Changing a nanobody against a phage tail sheath protein

The target is a bacterial protein of the phage tail sheath family, possibly a single domain of it: MRSGIDPSPSKSFMPMPPVEFVDTEQFLTFLKRAIDEDTQWVVFEPNNEVLWERVKDKIHSFLRAQWRASHLKGLTEDEAFTIVCDRSSMTQDDILNGRLICEIGVAPVRPAEFVIFRLLQNTADAQV

The starting binder is a nanobody of 118 residues: QVQLVESGGGLVRPGGSLRLSCAASGSIFRIFLMGWYRQAPGKQRELVARIVIDGSTTYADSVKGRFTISRDNAKNAVYLQMNSLKPEDTAVYYCNAVVFSPRSRNYWGQGTQVTVSS

Computed backbone of the complex, before any changes:
């Protein structure tokens, strides 16, 4: 968790030099870091359906860019990635305790068919 | 486009077991998640268990250790083994499938009744 980090300099993955990856694990590490950093703002929000759509929009735009840059395989976005952030990824207990959980699947161009990882963020509802 | 058919519900005595089955059919590229939800009269539908295409699972606290979810990716089927059943488990059980798409799509079965009573 990076709730205390001052983001005032542009030190996230933006502005980015061209992304160069040695292997699938390096690429997946980049994706996980970028998505985690780009969703830190959820800490200020109530854990509800409006928030979940905003999170999905943010992650969707990022993953679409990766697919258009040919870092993900698939003839369509449907084959390249999926984002689940709703009551399919969260229990009622998660929601009430401010745990926002996304299940994210991607198809990297390297040999792994699909890789699934989980984003966990705390919302304003969490006891911190 | 996608149809879910549940089976295996019924009447059982406390302490008994049931196995629920659900199969998906139709135009399906790939199913990301499958799960079971339940709804008792006057209550909201709640997650019971879910299983991701990679085999990872999540259970509601009230069923951990008693229920086991499994899936057959080749058949697009999900199963719920329910052991040590209690009257509190009485509900309509719904199968759920989340298909691959950028903004995932949920599909629901019509439900199967599970009744636990003496």

The site centres on two target strands, Phe81 to Val84 and Glu103 to Val106, with Phe114 and Ile116 nearby. Around them lie an acidic stretch from Glu77 to Glu79, a loop from Asp86 to Thr91, and a helix bearing Lys56, Asp57 and His60. Numbering runs sequentially along each chain and follows no antibody scheme.

All structures and binding outcomes here are computer predictions, not measurements. Each design changes the incumbent, the best binder so far, and is compared with it.

Problem: What happens when the binder's CDR3 receives Ser104Lys?

Solution: The design ranks far worse, and the starting binder remains the incumbent. Serine only grazes the target's Ile83, Val84 and Asp86, yet with lysine the model finds no reliable binding arrangement. Despite the nearby acid, a long side chain may not fit against this strand.

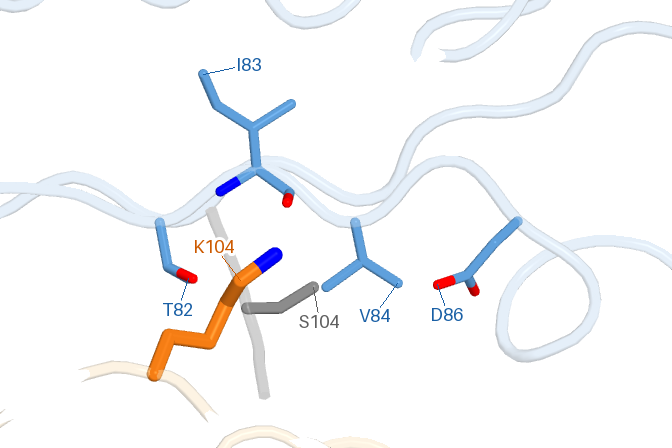
Ser104Lys laid onto the earlier pose near target Ile83, Val84 and Asp86, with the old side chain gray, the new one orange and target residues blue. Throughout, dashed lines are the polar contacts of just the one model drawn; some don't hold up in repeat predictions, and the text doesn't count them.

Problem: How does Phe32Pro, in CDR1, affect the complex?

Solution: It is predicted to destabilize the complex greatly and is dropped. The phenylalanine lies across the target's Thr82, Val84, Glu103 and Ile116, while the proline variant has no dependable placement. Proline probably covers too little of this surface, and it also constrains the backbone.

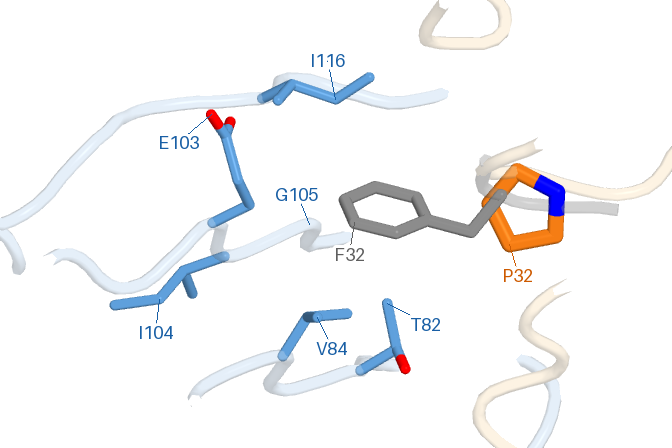
Phe32Pro laid onto the earlier pose beside target Thr82, Val84, Glu103 and Ile116.

Problem: What do Ser101Ala and Pro102Ala do together in CDR3?

Solution: They are predicted to boost binding greatly, and this design becomes the incumbent. Ala101 keeps the backbone hydrogen bond to the target's Thr82 and adds packing against Asp78. Ala102 gives up proline's contact with His60 and backbone bond to Ile83, but its backbone now bonds to Asp78 and Phe81. The binder's Arg103 also leaves the like-charged target Lys56. Alanine has the backbone NH that proline lacks, which plausibly helps the loop pair with the strand, though neither change is tested alone.

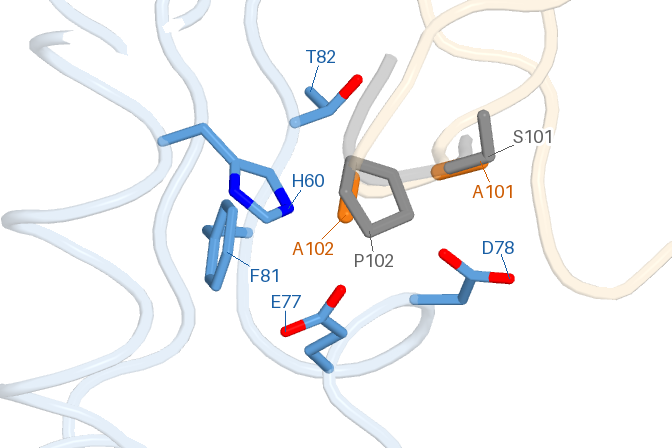
Ser101Ala and Pro102Ala with target His60, Glu77, Asp78, Phe81 and Thr82.

Problem: How does the binder fare with Leu33Glu in CDR1 and Ser56Asp in CDR2?

Solution: It is far inferior by the score, so the incumbent stays. Leu33 rests on the target's Val84 and Ser88, Ser56 has no lasting contact, and the variant cannot be placed with confidence. Burying a charge against valine is a likely cost, but the changes cannot be separated.

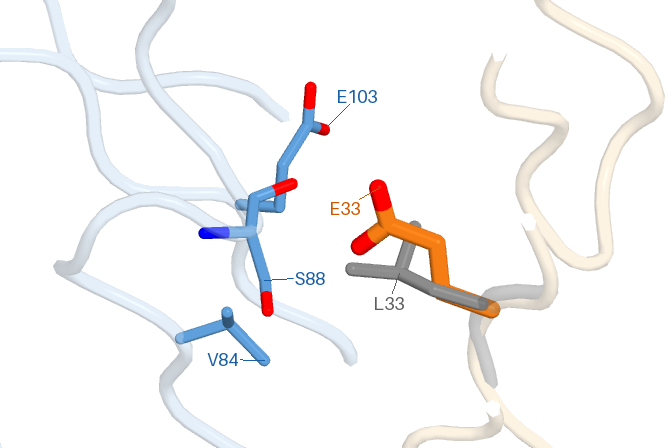
Leu33Glu laid onto the earlier pose near target Val84, Ser88 and Glu103.

Problem: What follows from adding a hydroxyl to CDR1 through Phe32Tyr?

Solution: Predicted binding diminishes sharply, and phenylalanine is kept. In the incumbent its ring touches the target's Thr82, Val84, Glu103, Ile104, Gly105 and Ile116. With tyrosine no trustworthy pose emerges, suggesting a snug site with no room or partner for the hydroxyl.

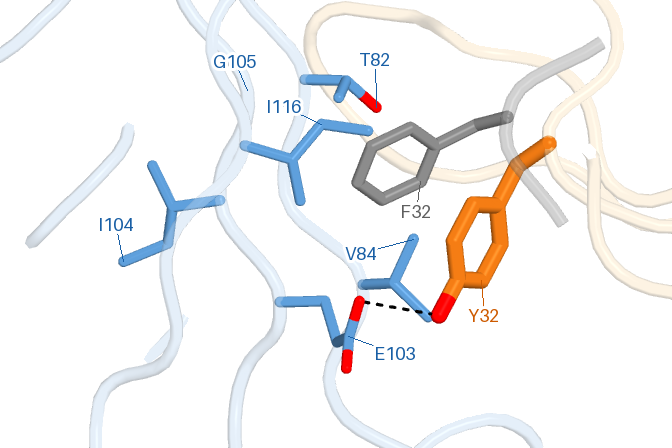
Phe32Tyr among target Thr82, Val84, Glu103, Ile104, Gly105 and Ile116.

Problem: Where does a design with Val98Phe and Phe100Ile in CDR3 rank?

Solution: Far below the incumbent, which is retained. Val98 merely brushes the target's Val84 and Ser88, whereas Phe100 sits against Ala80, Phe81, Thr82, Gly105 and Phe114. The variant's placement is uncertain. Isoleucine may fail to replace the broad ring, the new phenylalanine may crowd its neighbours, or both.

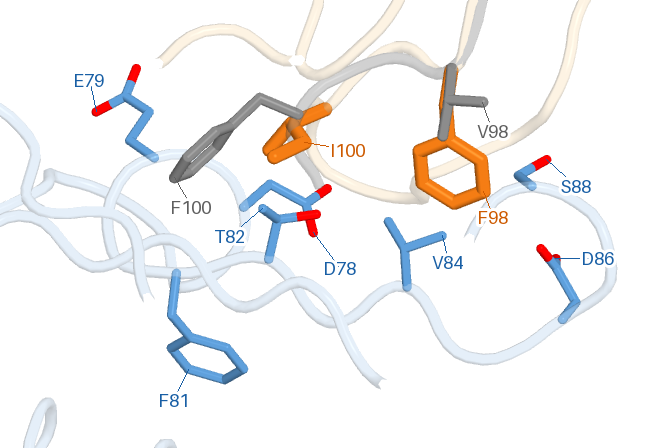
Val98Phe and Phe100Ile laid onto the earlier pose near target Phe81, Thr82, Val84 and Ser88.

Problem: What is the effect of Arg30Tyr in CDR1 with Ser104Asp in CDR3?

Solution: The pair ranks worse and is set aside. Tyr30 leans on the target's Phe114 as arginine does. Asp104 forms a salt bridge with the target's Lys56 but also approaches its like-charged Asp86. Elsewhere, binder Arg50 and Arg105 gain salt bridges to target Glu103 and Asp78, while Arg50 stops packing on Ser88. Repulsion may offset the gains, but the contacts do not clearly explain the decline.

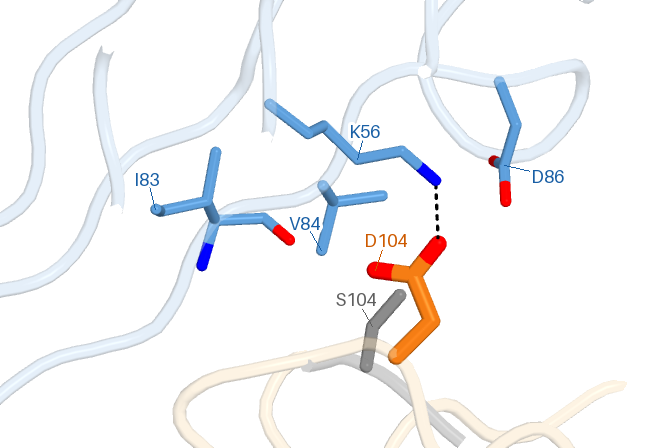
Ser104Asp with target Lys56, Ile83, Val84 and Asp86.

Problem: How do Phe29Tyr in CDR1 and Ala102Lys in CDR3 alter predicted binding?

Solution: They diminish it severely, and neither is carried forward. Phe29 touches the target's Glu79 and Phe114, and Ala102 nestles against Glu77 and Phe81. The variant yields no convincing pose. Lysine might seem suited to the surrounding acids, but it may disturb the close backbone pairing, and the tyrosine could also contribute.

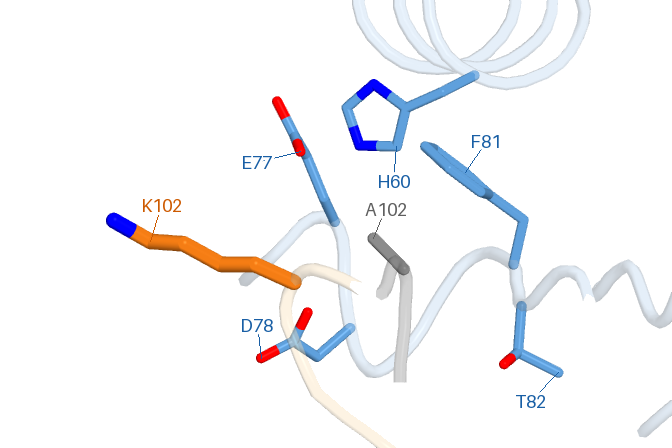
Ala102Lys near target His60, Glu77, Asp78 and Phe81.

Problem: What does exchanging one isomer for another, Leu33Ile, do in CDR1?

Solution: It is predicted to destabilize the complex, so leucine stays. The binder adopts a different pose, in which residue 33 meets the target's Phe114 instead of Val84 and Ser88. Isoleucine branches closer to the backbone, so shape seems to matter here as well as hydrophobicity.

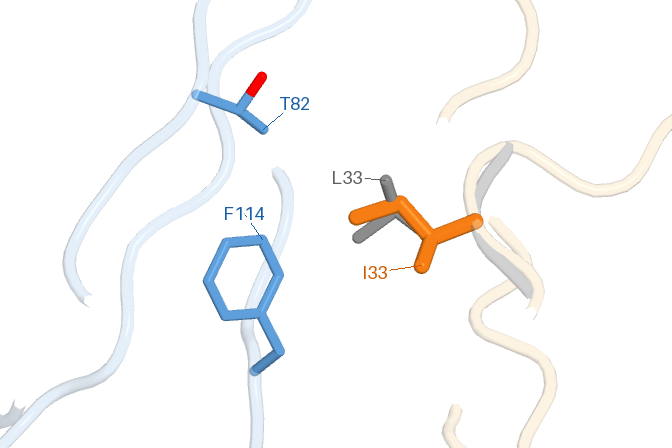
Leu33Ile with the old binder laid onto the new pose, near target Thr82 and Phe114.

Problem: How does the complex respond to Phe100Trp in CDR3?

Solution: The change is predicted to stabilize it, giving a new incumbent. Tryptophan keeps the packing on the target's Phe81, Thr82, Gly105 and Phe114, trades Ala80 for Val106, and adds hydrogen bonds to the backbone of Asp78, Glu79 and Phe81. The binder's Ile53 also gains contact with Phe114. A wider ring with an NH donor appears to suit a hydrophobic patch edged by backbone groups.

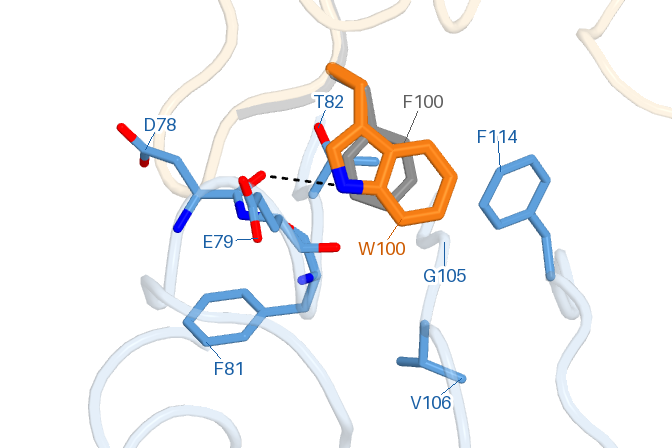
Phe100Trp with target Asp78, Glu79, Phe81, Thr82, Val106 and Phe114.

Problem: What comes of Phe32Met in CDR1 combined with Ala101His in CDR3?

Solution: This design ranks much worse and is discarded. Methionine retains the target's Thr82, Ile104 and Ile116 but loses Val84, Glu103 and Gly105. Histidine still touches Asp78, without the backbone bond to Thr82. Binder Arg50 gains a salt bridge to target Glu103, while binder Asp61 nears the like-charged target Asp93. Thinner packing and the lost bond could each explain the fall.

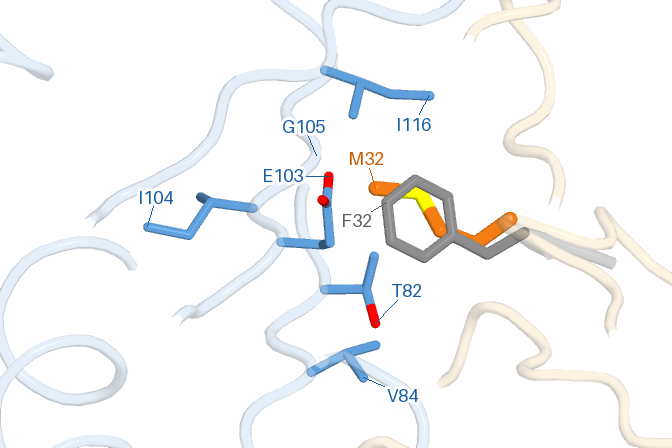
Phe32Met beside target Thr82, Val84, Glu103, Ile104, Gly105 and Ile116.

Problem: How do the neighbouring CDR3 changes Arg103Tyr and Ser104Gly perform?

Solution: The design is superior by the score and takes over as incumbent. Arginine's salt bridges to the target's Glu53 and Asp57 give way to a tyrosine that packs against Lys56 and His60 and hydrogen bonds to Asp57. Gly104 meets the target's Ile83 backbone to backbone, replacing serine's bond there, and binder Ala102 now pairs with Ile83 too. A neutral ring may suit this helix of mixed charge, and glycine may let the loop settle closer. The credit belongs to the pair.

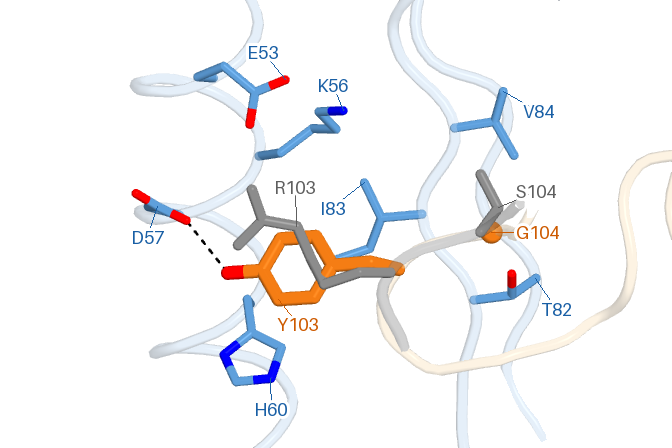
Arg103Tyr and Ser104Gly with target Glu53, Lys56, Asp57, His60 and Ile83.

Problem: What is predicted for Ala102Met together with Tyr103Asn in CDR3?

Solution: Binding is expected to diminish markedly, and the incumbent stands. Methionine preserves alanine's contacts and adds the target's His60. Asparagine, however, loses Lys56, Asp57 and His60 and only skims Ile83, and binder Gly104 loses its backbone bond to Ile83. Letting go of the helix seems the likelier cause, though methionine's bulk may play a part.

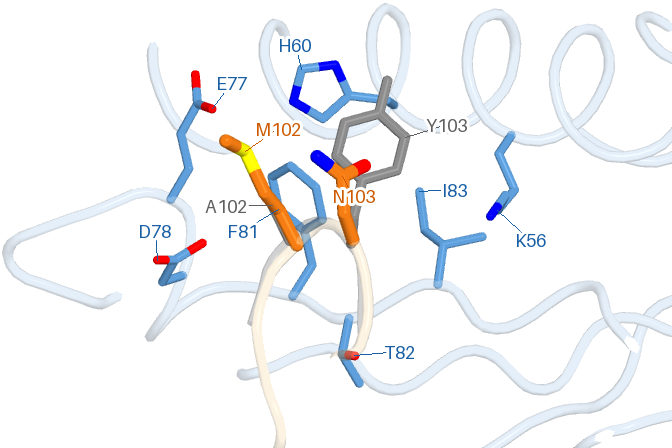
Ala102Met and Tyr103Asn near target Lys56, His60, Glu77, Phe81 and Ile83.

Problem: What happens when Ala101Glu and Arg105Asp add acids to CDR3?

Solution: They are predicted to destabilize the complex substantially and are not kept. In the incumbent, Ala101 touches the target's Asp78 and bonds to Thr82, while Arg105 lightly meets Asp78. The variant sits in another pose, where neither acid holds a consistent contact. Repulsion from the target's acidic stretch is a reasonable explanation.

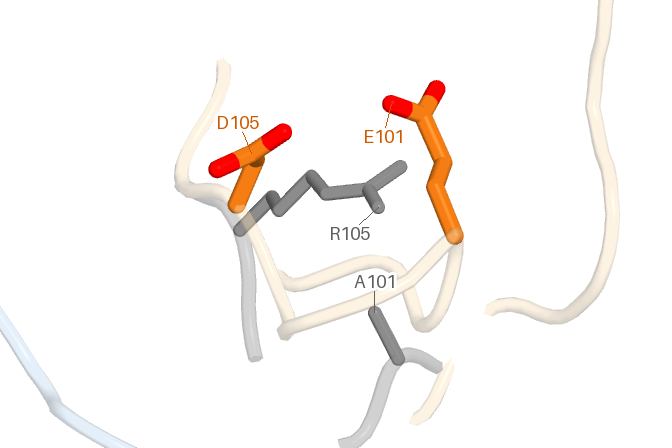
Ala101Glu and Arg105Asp with the old binder laid onto the new pose, and no target residue close enough to draw.

Problem: How does a design with Phe29Lys in CDR1 and Tyr103Ser in CDR3 compare?

Solution: It is inferior by the score, leaving the incumbent in place. Phe29 rests against the target's Glu79, but lysine finds no stable partner despite its opposite charge. Serine only brushes the target's His60 and Ile83, forfeiting tyrosine's hold on the helix. Binder Trp100 also loses Glu79, and binder Asn106 switches its hydrogen bond from Asp86 to Ser88. Losing either ring could account for the result.

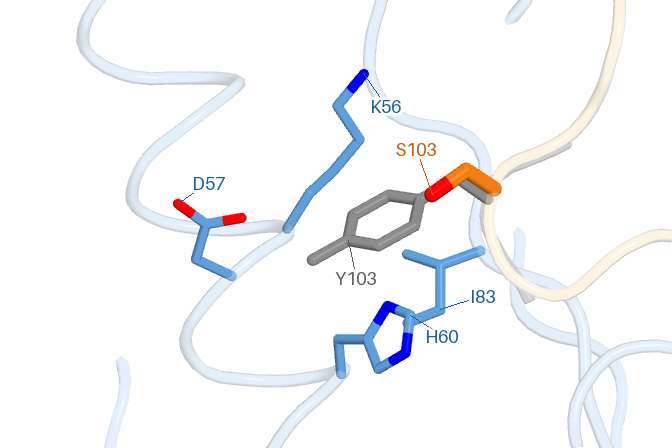
Tyr103Ser with target Lys56, Asp57, His60 and Ile83.

Problem: What do Leu33Asp in CDR1 and Asn106Arg in CDR3 do to the ranking?

Solution: The design ranks far worse and is not adopted. The incumbent's Leu33 packs against the target's Val84 and Ser88, and its Asn106 hydrogen bonds to Asp86, but the variant has no reliable pose. Arginine could in principle pair with Asp86. As with Leu33Glu, an acid replacing the leucine is a suspect, although neither acid is tested alone.

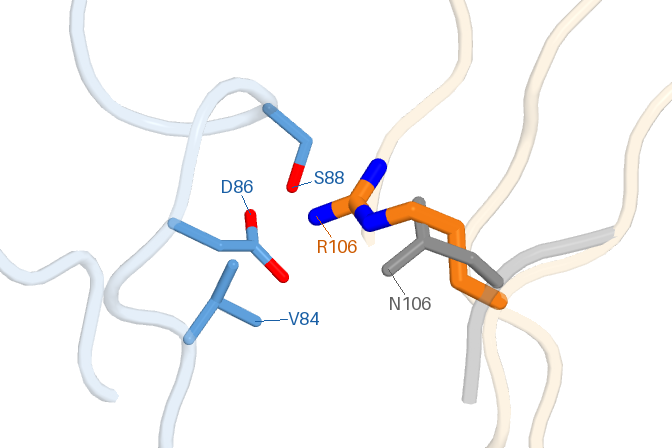
Asn106Arg laid onto the earlier pose near target Val84, Asp86 and Ser88.

Problem: What is the effect of Gly104Asp by itself in CDR3?

Solution: It is predicted to diminish binding greatly, so glycine remains. Aspartate gains a salt bridge to the target's Lys56 but lies near Glu53 and Asp86, and glycine's backbone bond to Ile83 disappears. Binder Trp100 and Ala102 lose bonds to the backbone of target Phe81 and Ile83 respectively, and Tyr103 leaves Lys56 while bonding to Arg64. The charged side chain appears to pry the loop from the strand, in keeping with the earlier lysine and aspartate results here.

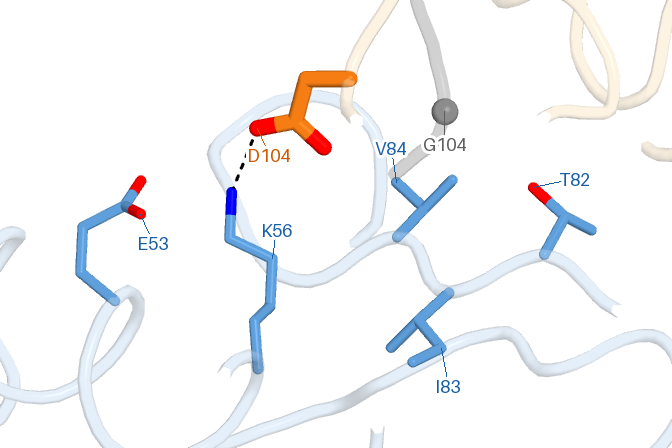
Gly104Asp with target Glu53, Lys56, Ile83 and Val84.

The best design overall carries Phe100Trp, Ser101Ala, Pro102Ala, Arg103Tyr and Ser104Gly. It ranks far better than the start, and its interface is predicted with confidence. Its sequence is: QVQLVESGGGLVRPGGSLRLSCAASGSIFRIFLMGWYRQAPGKQRELVARIVIDGSTTYADSVKGRFTISRDNAKNAVYLQMNSLKPEDTAVYYCNAVVWAAYGRNYWGQGTQVTVSS

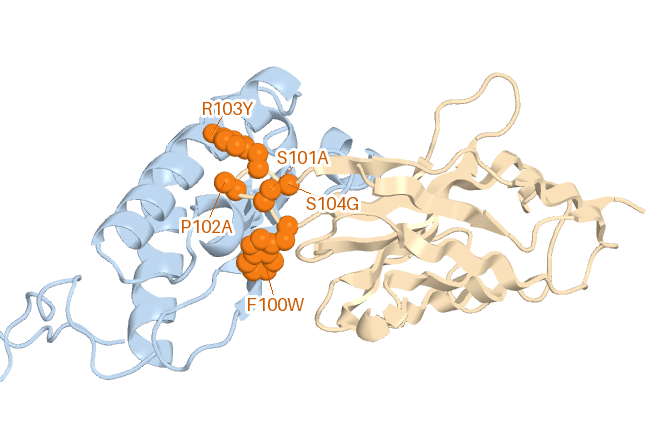
The whole final complex, with the target pale blue, the binder pale orange and side chains that differ from the start as orange spheres.

For this target, the predictions favor a CDR3 that lies tightly along the strand from Phe81 to Ile83. Small residues, alanine at binder positions 101 and 102 and glycine at 104, appear to permit that backbone pairing. Aromatic rings hold it in place: Trp100 against the target's Phe81, Val106 and Phe114, and Tyr103 against its Lys56, Asp57 and His60.

In CDR1, the predictions favor Phe32 across the target's strands and Leu33 against Val84 and Ser88, where even close relatives rank worse. The binder's Arg50, paired with target Glu103, and Ile53, against Phe114 and Ile116, also support the modelled interface, though neither is varied.

The predictions argue against charge at binder position 104 and, less directly because the changes come in pairs, against acids at 33 or near the target's Asp78, bulk at 101 and 102, and short polar residues at 103. Close fit and backbone hydrogen bonds appear to count for more here than added salt bridges.